Q: The target is a YhcH/YjgK/YiaL family protein from Enterococcus, with this sequence: MLLTTSNDVMKLNAIQPQLKTISDFINNWQQEPWQFKEERLSDKVIVRLLSYKTDTFTNRSWEAHNHEIDLHFLLEGNERIYLADSSPLSAGEYHEEEDYYLLEGTSARYITLNSEPGKENFLLLWTQEAHKTGVQDMPIANTVKKMVFKIRN

The starting minibinder is: MEEEEEEEEELDEALELLRRKLAKLVEELKRYYEGGPDDGFDLYDLEDDFRDLMYLFAILEDNHDIDEDYVREFEDLVREFISLSEEIEEER

Predicted complex (target, then binder):
Amino acid sequence: MLLTTSNDVMKLNAIQPQLKTISDFINNWQQEPWQFKEERLSDKVIVRLLSYKTDTFTNRSWEAHNHEIDLHFLLEGNERIYLADSSPLSAGEYHEEEDYYLLEGTSARYITLNSEPGKENFLLLWTQEAHKTGVQDMPIANTVKKMVFKIRN
Amino acid sequence: MEEEEEEEEELDEALELLRRKLAKLVEELKRYYEGGPDDGFDLYDLEDDFRDLMYLFAILEDNHDIDEDYVREFEDLVREFISLSEEIEEER
């Protein structure tokens, strides 16, 4: 995984060329009423616009992908994302068409996405990285607004 | 000409970002080595971050010709990380 800021994320073009398409979308995005949206940006990139209230660790699910790389861009709120590189989690059935599988277990490792200026608001997740998103960082849940770019190289 | 300049600029930006992130990991290990861990220090988390940076650097090396000065500077940080990590593991 790579956790970074708005100032640094576009410096990764040499590593992930699809960031050019993503940057174009972000830079041209007009602030519209926030609703769930899924849009294909290219043959390799889909974006989802999401909003949800953060919840407890136990109420959120672990997932992983075999082929999909995800870039999370947090526009509003804060969110813990728990991470596990492998092994302590028990994987469920692989859903090939949607490219996901759920996992069960615990991990102490997490990062925090934060939408405040200058904070780390981008998270790049590689294939097969288990992640549990939408976890509240403090005792008080909040609403997040997030773009998730789904990348298939 | 414009494509070559853009590609070289993008490569330089990515290399500087990776170097800066690796230098931060080395700094965190040095802080632990000199003064002991603060609450929340986890060597396995730093080692996971290190492996991620090595993977990203390998992508750049496979797809680009990297200036030898950058490679040497990056490798010096890699050696420093490994050395400090091994010393911390020996004290555990």
């Amino acid at each position: 995984m790579l956790l970074t800021t708005s100032n640094d994320v576009m410096k990764l073009n040499a590593i992930q060329p699809q960031l050019k398409t993503i940057s174009d979308f972000i830079n041209n995005w007009q602030q519209e009423p926030w609703q769930f949206k899924e849009e294909r940006l290219s043959d390799k990139v889909i974006v989802r616009l999401l909003s949800y209230k953060t919840d407890t660790f136990t109420n959120r699910s672990w997932e992983a992908h075999n082929h999909e790389i995800d870039l999370h861009f947090l526009l509003e709120g804060n969110e813990r994302i728990y991470l596990a590189d492998s092994s302590p989690l028990s994987a469920g059935e692989y859903h090939e068409e949607e490219d996901y599988y759920l996992l069960e277990g615990t991990s102490a490792r997490y990062i925090t996405l934060n939408s405040e200026p200058g904070k780390e608001n981008f998270l790049l997740l590689w294939t097969q990285e288990a992640h549990k998103t939408g976890v509240q960082d403090m005792p008080i849940a909040n609403t997040v607004k997030k773009m998730v770019f789904k990348i298939r190289n | 000409m414009e494509e070559e300049e853009e590609e070289e600029e993008e490569l330089d930006e990515a290399l500087e970002l990776l170097r800066r992130k690796l230098a931060k990991l080395v700094e965190e290990l040095k802080r632990y080595y000199e003064g002991g861990p603060d609450d929340g220090f986890d060597l396995y988390d730093l080692e996971d971050d290190f492996r991620d940076l090595m993977y990203l650097f390998a992508i750049l090396e496979d797809n680009h010709d990297i200036d030898e000065d950058y490679v040497r500077e990056f490798e010096d940080l890699v050696r420093e990380f490994i050395s400090l990590s091994e010393e911390i593991e020996e004290e555990r």

A: Every structure and binding effect discussed here is computed, not measured.

Q: The first design makes the mutation L56M in the binder's second helix. What happens?

A: The modelled interaction gets much stronger. Leucine rests against the target's I15 and W126, and methionine keeps both while also reaching L2. Its longer, flexible side chain probably fits this hydrophobic patch more fully. The binder's K21 loses a hydrogen bond to the backbone of target L3, but the design still becomes the incumbent.

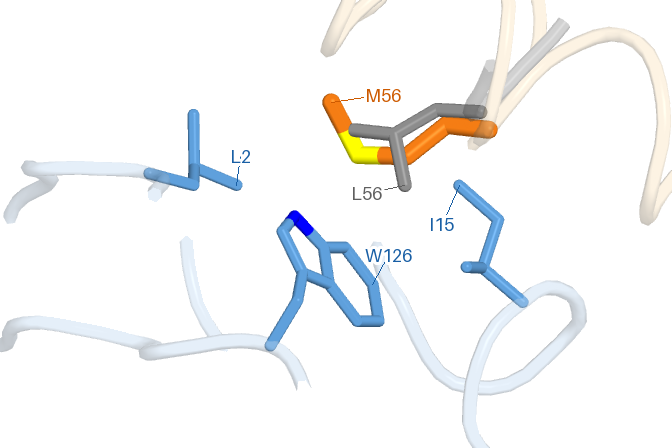
L56M beside target L2, I15 and W126, with the old side chain gray, the new one orange and target residues blue. These views use one predicted model apiece and draw its polar contacts as dashes; the description keeps to bonds found in a majority of the models.

Q: What about A14V, in the binder's first helix?

A: The predicted interaction is far weaker. The alanine lies against target I15, and its backbone hydrogen-bonds to that of target K11. With valine, the binder can no longer be placed reliably. Backbones that close leave little space, so a branched side chain probably crowds the site. The alanine stays.

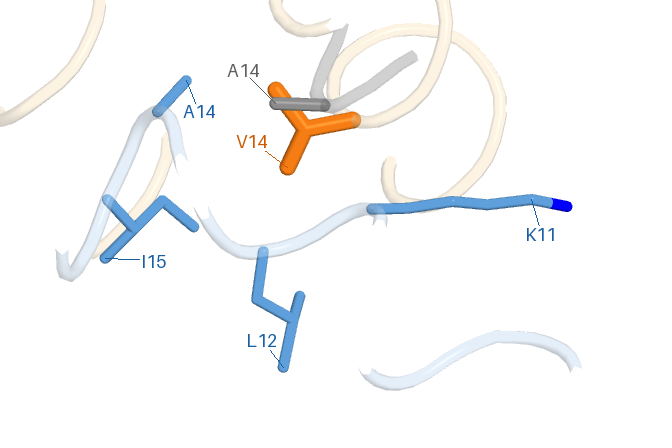
A14V with target K11, L12, A14 and I15.

Q: How do E13L and D52F fare together?

A: They strengthen the modelled interaction. Leucine at 13 leans on target K11, as glutamate did. At 52, aspartate touched target M1 and hydrogen-bonded to its backbone, but sat near the like charge of E129. Phenylalanine trades the bond and that repulsion for nonpolar contact with M1, L2 and W126.

Elsewhere, binder K21 regains its bond to L3, I59 reaches W126, and D48 swaps a salt bridge with target R109 for a hydrogen bond to S86. Neither mutation can be credited alone, and both pass into the new incumbent.

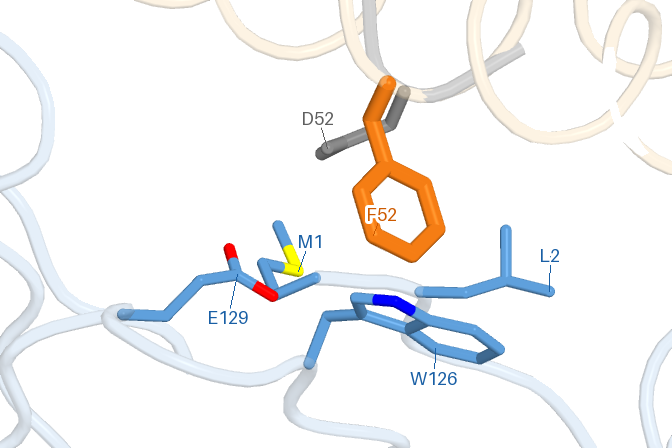
D52F with target M1, L2, W126 and E129.

Q: Next come L17V, D39P, F52D and H64Y. What is the result?

A: Stronger again in the model, so this becomes the incumbent. Valine at 17 keeps leucine's contacts with target D8 and L12 and adds K11. Tyrosine at loop position 64 settles against target A14, which histidine only grazed. Position 39, also in a loop, has no lasting contact as either residue.

Aspartate at 52 recovers its bond to M1, along with its proximity to E129, and the previous design's changes at binder D48 and I59 are reversed. Binder K21 leaves L3 for a hydrogen bond to T4 and a salt bridge with D8. The gain belongs to the group, though it shows that an improved design can do without phenylalanine at 52.

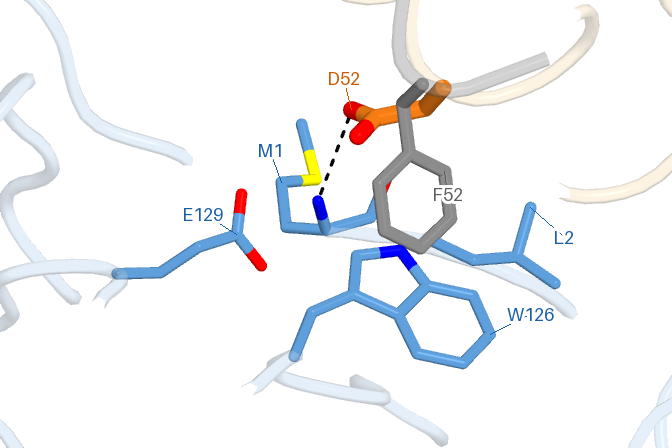
F52D with target M1, L2, W126 and E129.

Q: What do L18Q and D45L do?

A: They weaken the modelled interaction sharply. Leucine at 18 sits against target I15, which the polar glutamine hardly reaches. Aspartate at 45 pairs with target R109, whereas leucine only brushes Y110. Binder D49 also loses its salt bridge to R109, and binder R51 ends up near that same positive charge. Both a hydrophobic contact and charge pairing suffer, so either could be responsible. The incumbent stands.

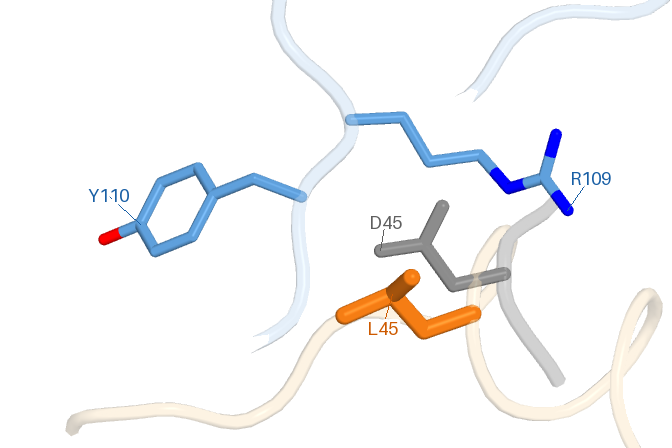
D45L with target R109 and Y110.

Q: And the combination of A14L, L18Y, K21R and D49E?

A: The predicted interaction becomes much weaker, and the design is dropped. In the incumbent, binder A14 and L18 meet target I15, K21 engages L2, T4 and D8, and D49 pairs with R109. The variant has no trustworthy placement from which to read new contacts. All four side chains grow, and crowding at 14 would fit the valine result, although the others may contribute.

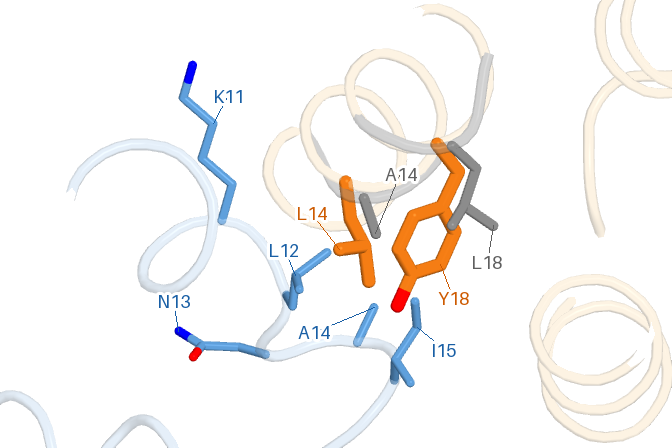
A14L and L18Y, overlaid on the earlier design's pose, with target K11, L12, N13, A14 and I15.

Q: Where do E6F, L11V, L13F and K21E lead?

A: To a weaker modelled interaction, so none is kept. Phenylalanine at 6 touches target K20 but cannot form glutamate's salt bridge. Position 11 still skims target A14, and 13 still meets K11. Glutamate at 21 keeps L2 but loses lysine's links to T4 and D8, plausibly because an acid is a poor partner for D8. Binder D48 also shifts from R109 toward D85, and D52 loses its packing against M1. The lost charge pairs are a reasonable explanation, but no single mutation is isolated.

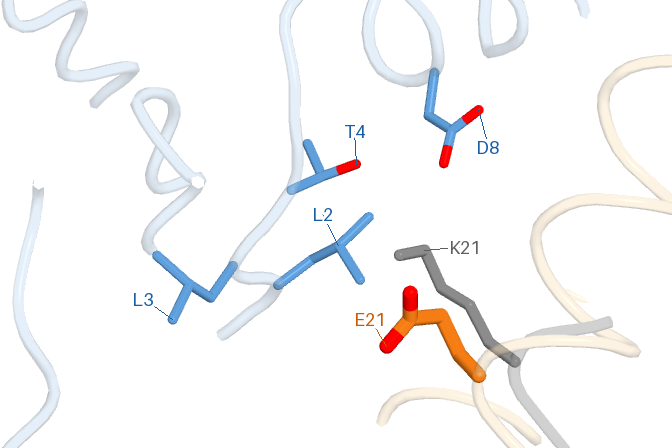
K21E with target L2, L3, T4 and D8.

Q: What does E86A do, in the third helix?

A: The predicted interaction is essentially unchanged. Neither glutamate nor alanine makes steady contact with the target here, so there is probably little to gain or lose. The incumbent keeps its glutamate.

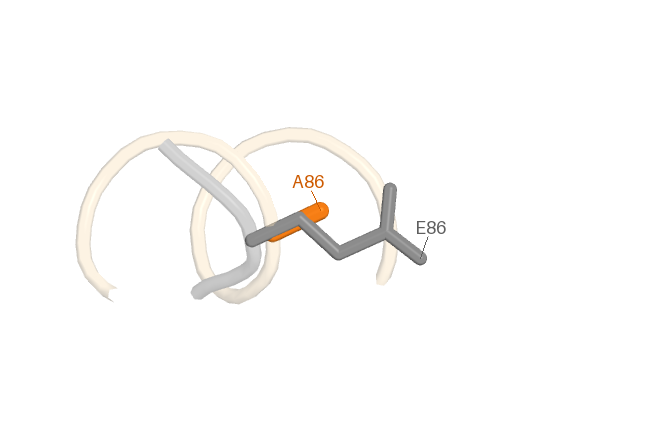
E86A, with no target residue close enough to be drawn.

Q: How does a design with L13D, V17L, D48Q and M56L compare?

A: Its modelled interaction is much weaker, and the incumbent holds. Aspartate at 13 still touches target K11, while leucine at 17 loses that contact. Glutamine at 48 escapes the like charge of target D85 and lies against R109 without a salt bridge, which binder D52 now forms instead. Binder K21 gives up T4 and D8 for the L3 backbone.

Leucine at 56 touches the same L2, I15 and W126 as methionine, so those contacts do not explain the drop. Undoing the earlier gain from methionine may still matter, since the same neighbors need not mean an equally good fit.

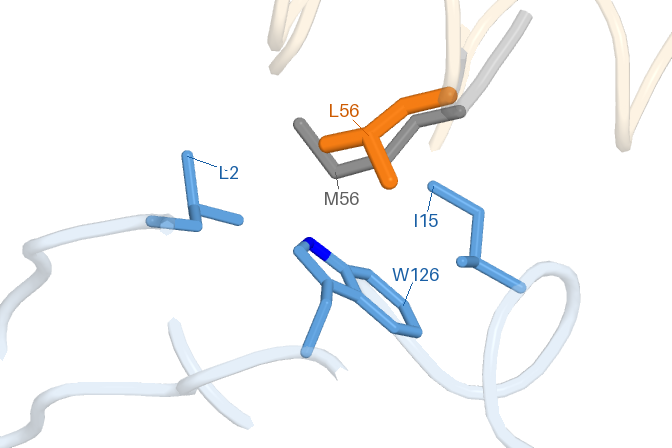
M56L with target L2, I15 and W126.

Q: What comes of E10L, L11M, V17T and L60F?

A: A large weakening of the predicted interaction, with no dependable bound arrangement. In the incumbent, binder E10 touches target N13 and pairs with K20, L11 grazes target A14, V17 meets D8, K11 and L12, and L60 covers A14 and I15. The mutations remove a charge, make 17 more polar and add bulk at 60. Any of these could disturb the fit, and none is carried forward.

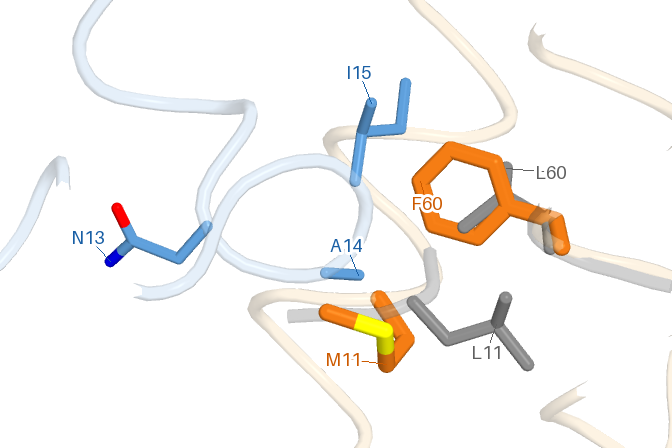
L60F and L11M, overlaid on the earlier design's pose, with target N13, A14 and I15.

Q: What about L18F with R20K?

A: The modelled interaction weakens greatly, and the incumbent remains. Lysine at 20 preserves arginine's salt bridge to target D8 and avoids its closeness to K11, while binder E16 gains a salt bridge to K11. But phenylalanine at 18 loses leucine's hold on target I15, binder A14 also parts from I15, and K21 trades T4 and D8 for L3. As with glutamine at 18, poorer packing around I15 is a plausible cause, though neither substitution appears alone.

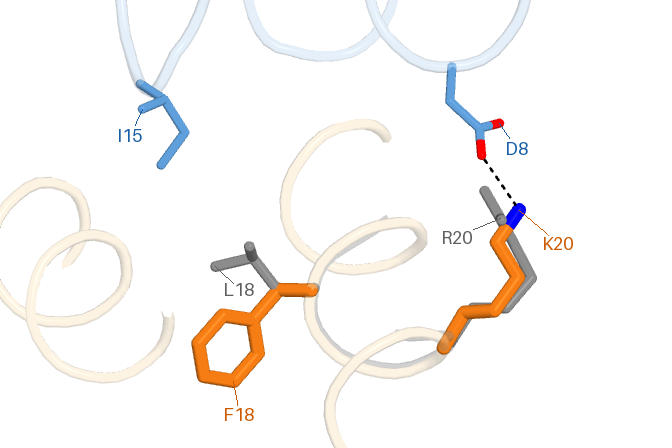
R20K and L18F with target D8 and I15.

Q: How do A14R and R20H turn out?

A: Far weaker in the prediction, so both are discarded. No reliable complex emerges. Arginine puts a long, charged side chain where alanine nestled against target I15 and the K11 backbone, consistent with crowding at 14. Histidine is shorter than the arginine at 20 and usually neutral, so it may also forfeit the salt bridge to D8.

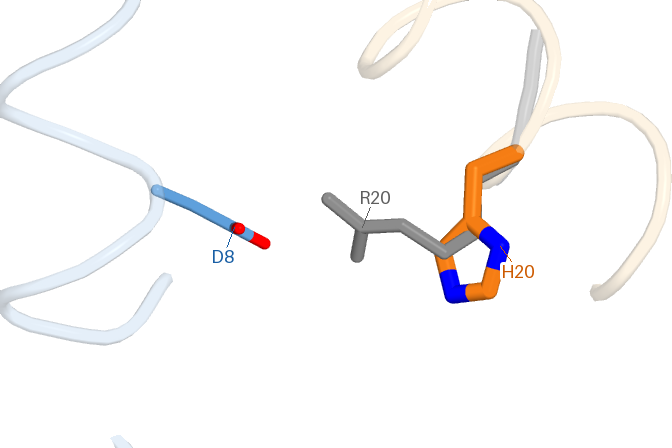
R20H, overlaid on the earlier design's pose, with target D8.

Q: What happens with D45G alone?

A: The modelled interaction stays about the same, and the incumbent is retained. Glycine loses aspartate's contact and salt bridge with target R109, and binder D49 loses its bridge too. D48 keeps its own and now also rests against R109, perhaps compensating. This suggests that those two bridges are dispensable, and that the earlier drop with L18Q and D45L owes more to position 18 or to leucine itself at 45.

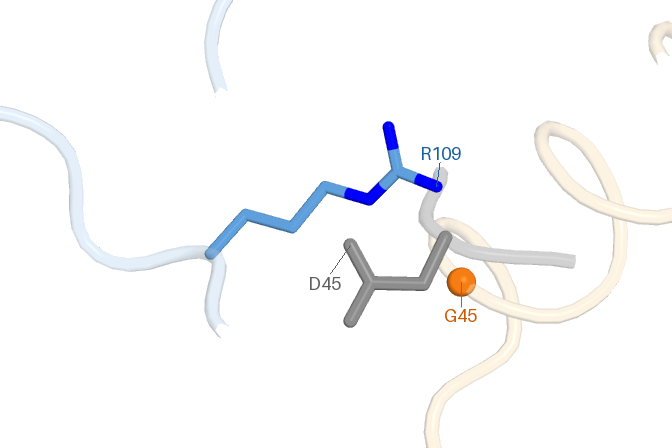
D45G with target R109.

Q: And E9Y, in the first helix?

A: It makes no real difference to the predicted interaction. Neither side chain engages the target steadily. The binder's neighboring E10 gains a hydrogen bond to target N13 without evident benefit, and the mutation is not adopted.

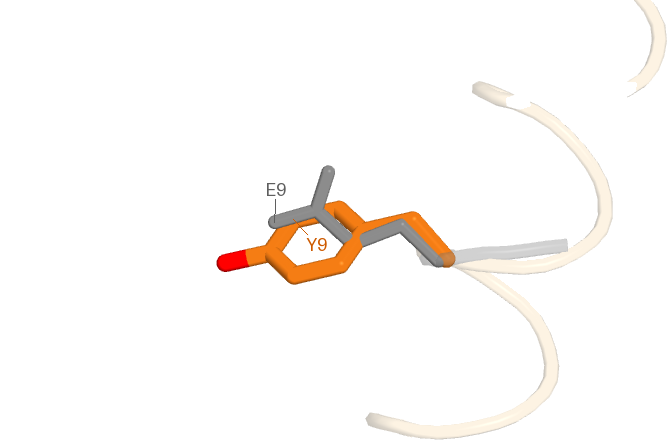
E9Y, with no target residue close enough to be drawn.

Q: What is the effect of L11Y and L60Q?

A: The modelled interaction gets much weaker, and the binder's placement becomes uncertain. Leucine at 11 only just reaches target A14, while leucine at 60 lies across A14 and I15. Tyrosine may be too bulky, or glutamine too polar for that hydrophobic surface; the pair cannot be separated. The incumbent stays.

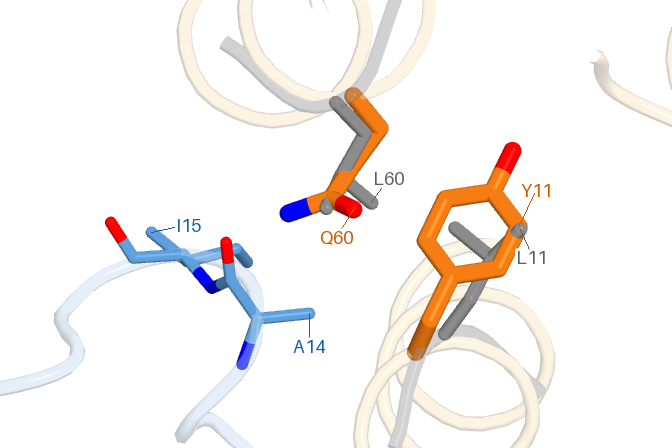
L60Q and L11Y, overlaid on the earlier design's pose, with target A14 and I15.

Q: Which design is best overall?

A: The one carrying E13L, L17V, D39P, L56M and H64Y, with aspartate restored at 52. Its predicted interaction is much stronger than the starting design's, and its interface is modelled with confidence.

Its sequence is: MEEEEEEEEELDLALEVLRRKLAKLVEELKRYYEGGPDPGFDLYDLEDDFRDLMYMFAILEDNYDIDEDYVREFEDLVREFISLSEEIEEER

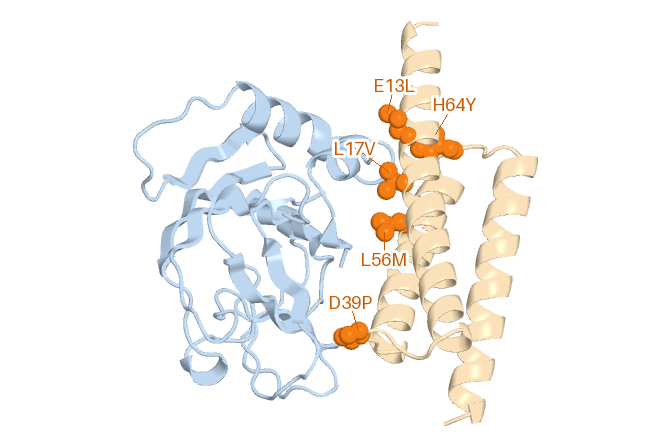
The whole final complex, with the target pale blue, the binder pale orange and side chains that differ from the start as orange spheres.

Q: What does this target want from a binder?

A: The predictions favor close hydrophobic packing around target I15, supplied by binder A14, L18, M56, I59 and L60, with Y55 against W126. The clearest single-position preferences are methionine at 56, spanning L2, I15 and W126, and a small alanine at 14. L13, V17 and Y64 extend the interface, though their support comes only from combined mutations.

Around this core, the favored design sets complementary charges: acidic E6 and E10 toward target K20, basic R20 and K21 toward D8, and acids toward R109, where D45 appears expendable. Binder D52 hydrogen-bonds to the backbone of target M1.

The predictions argue most directly against enlarging position 14. More tentatively, they disfavor polar or aromatic replacements for the leucines at 18 and 60, and an acid at 21. Changes at 9 and 86, which lack steady target contact, offer no predicted gain.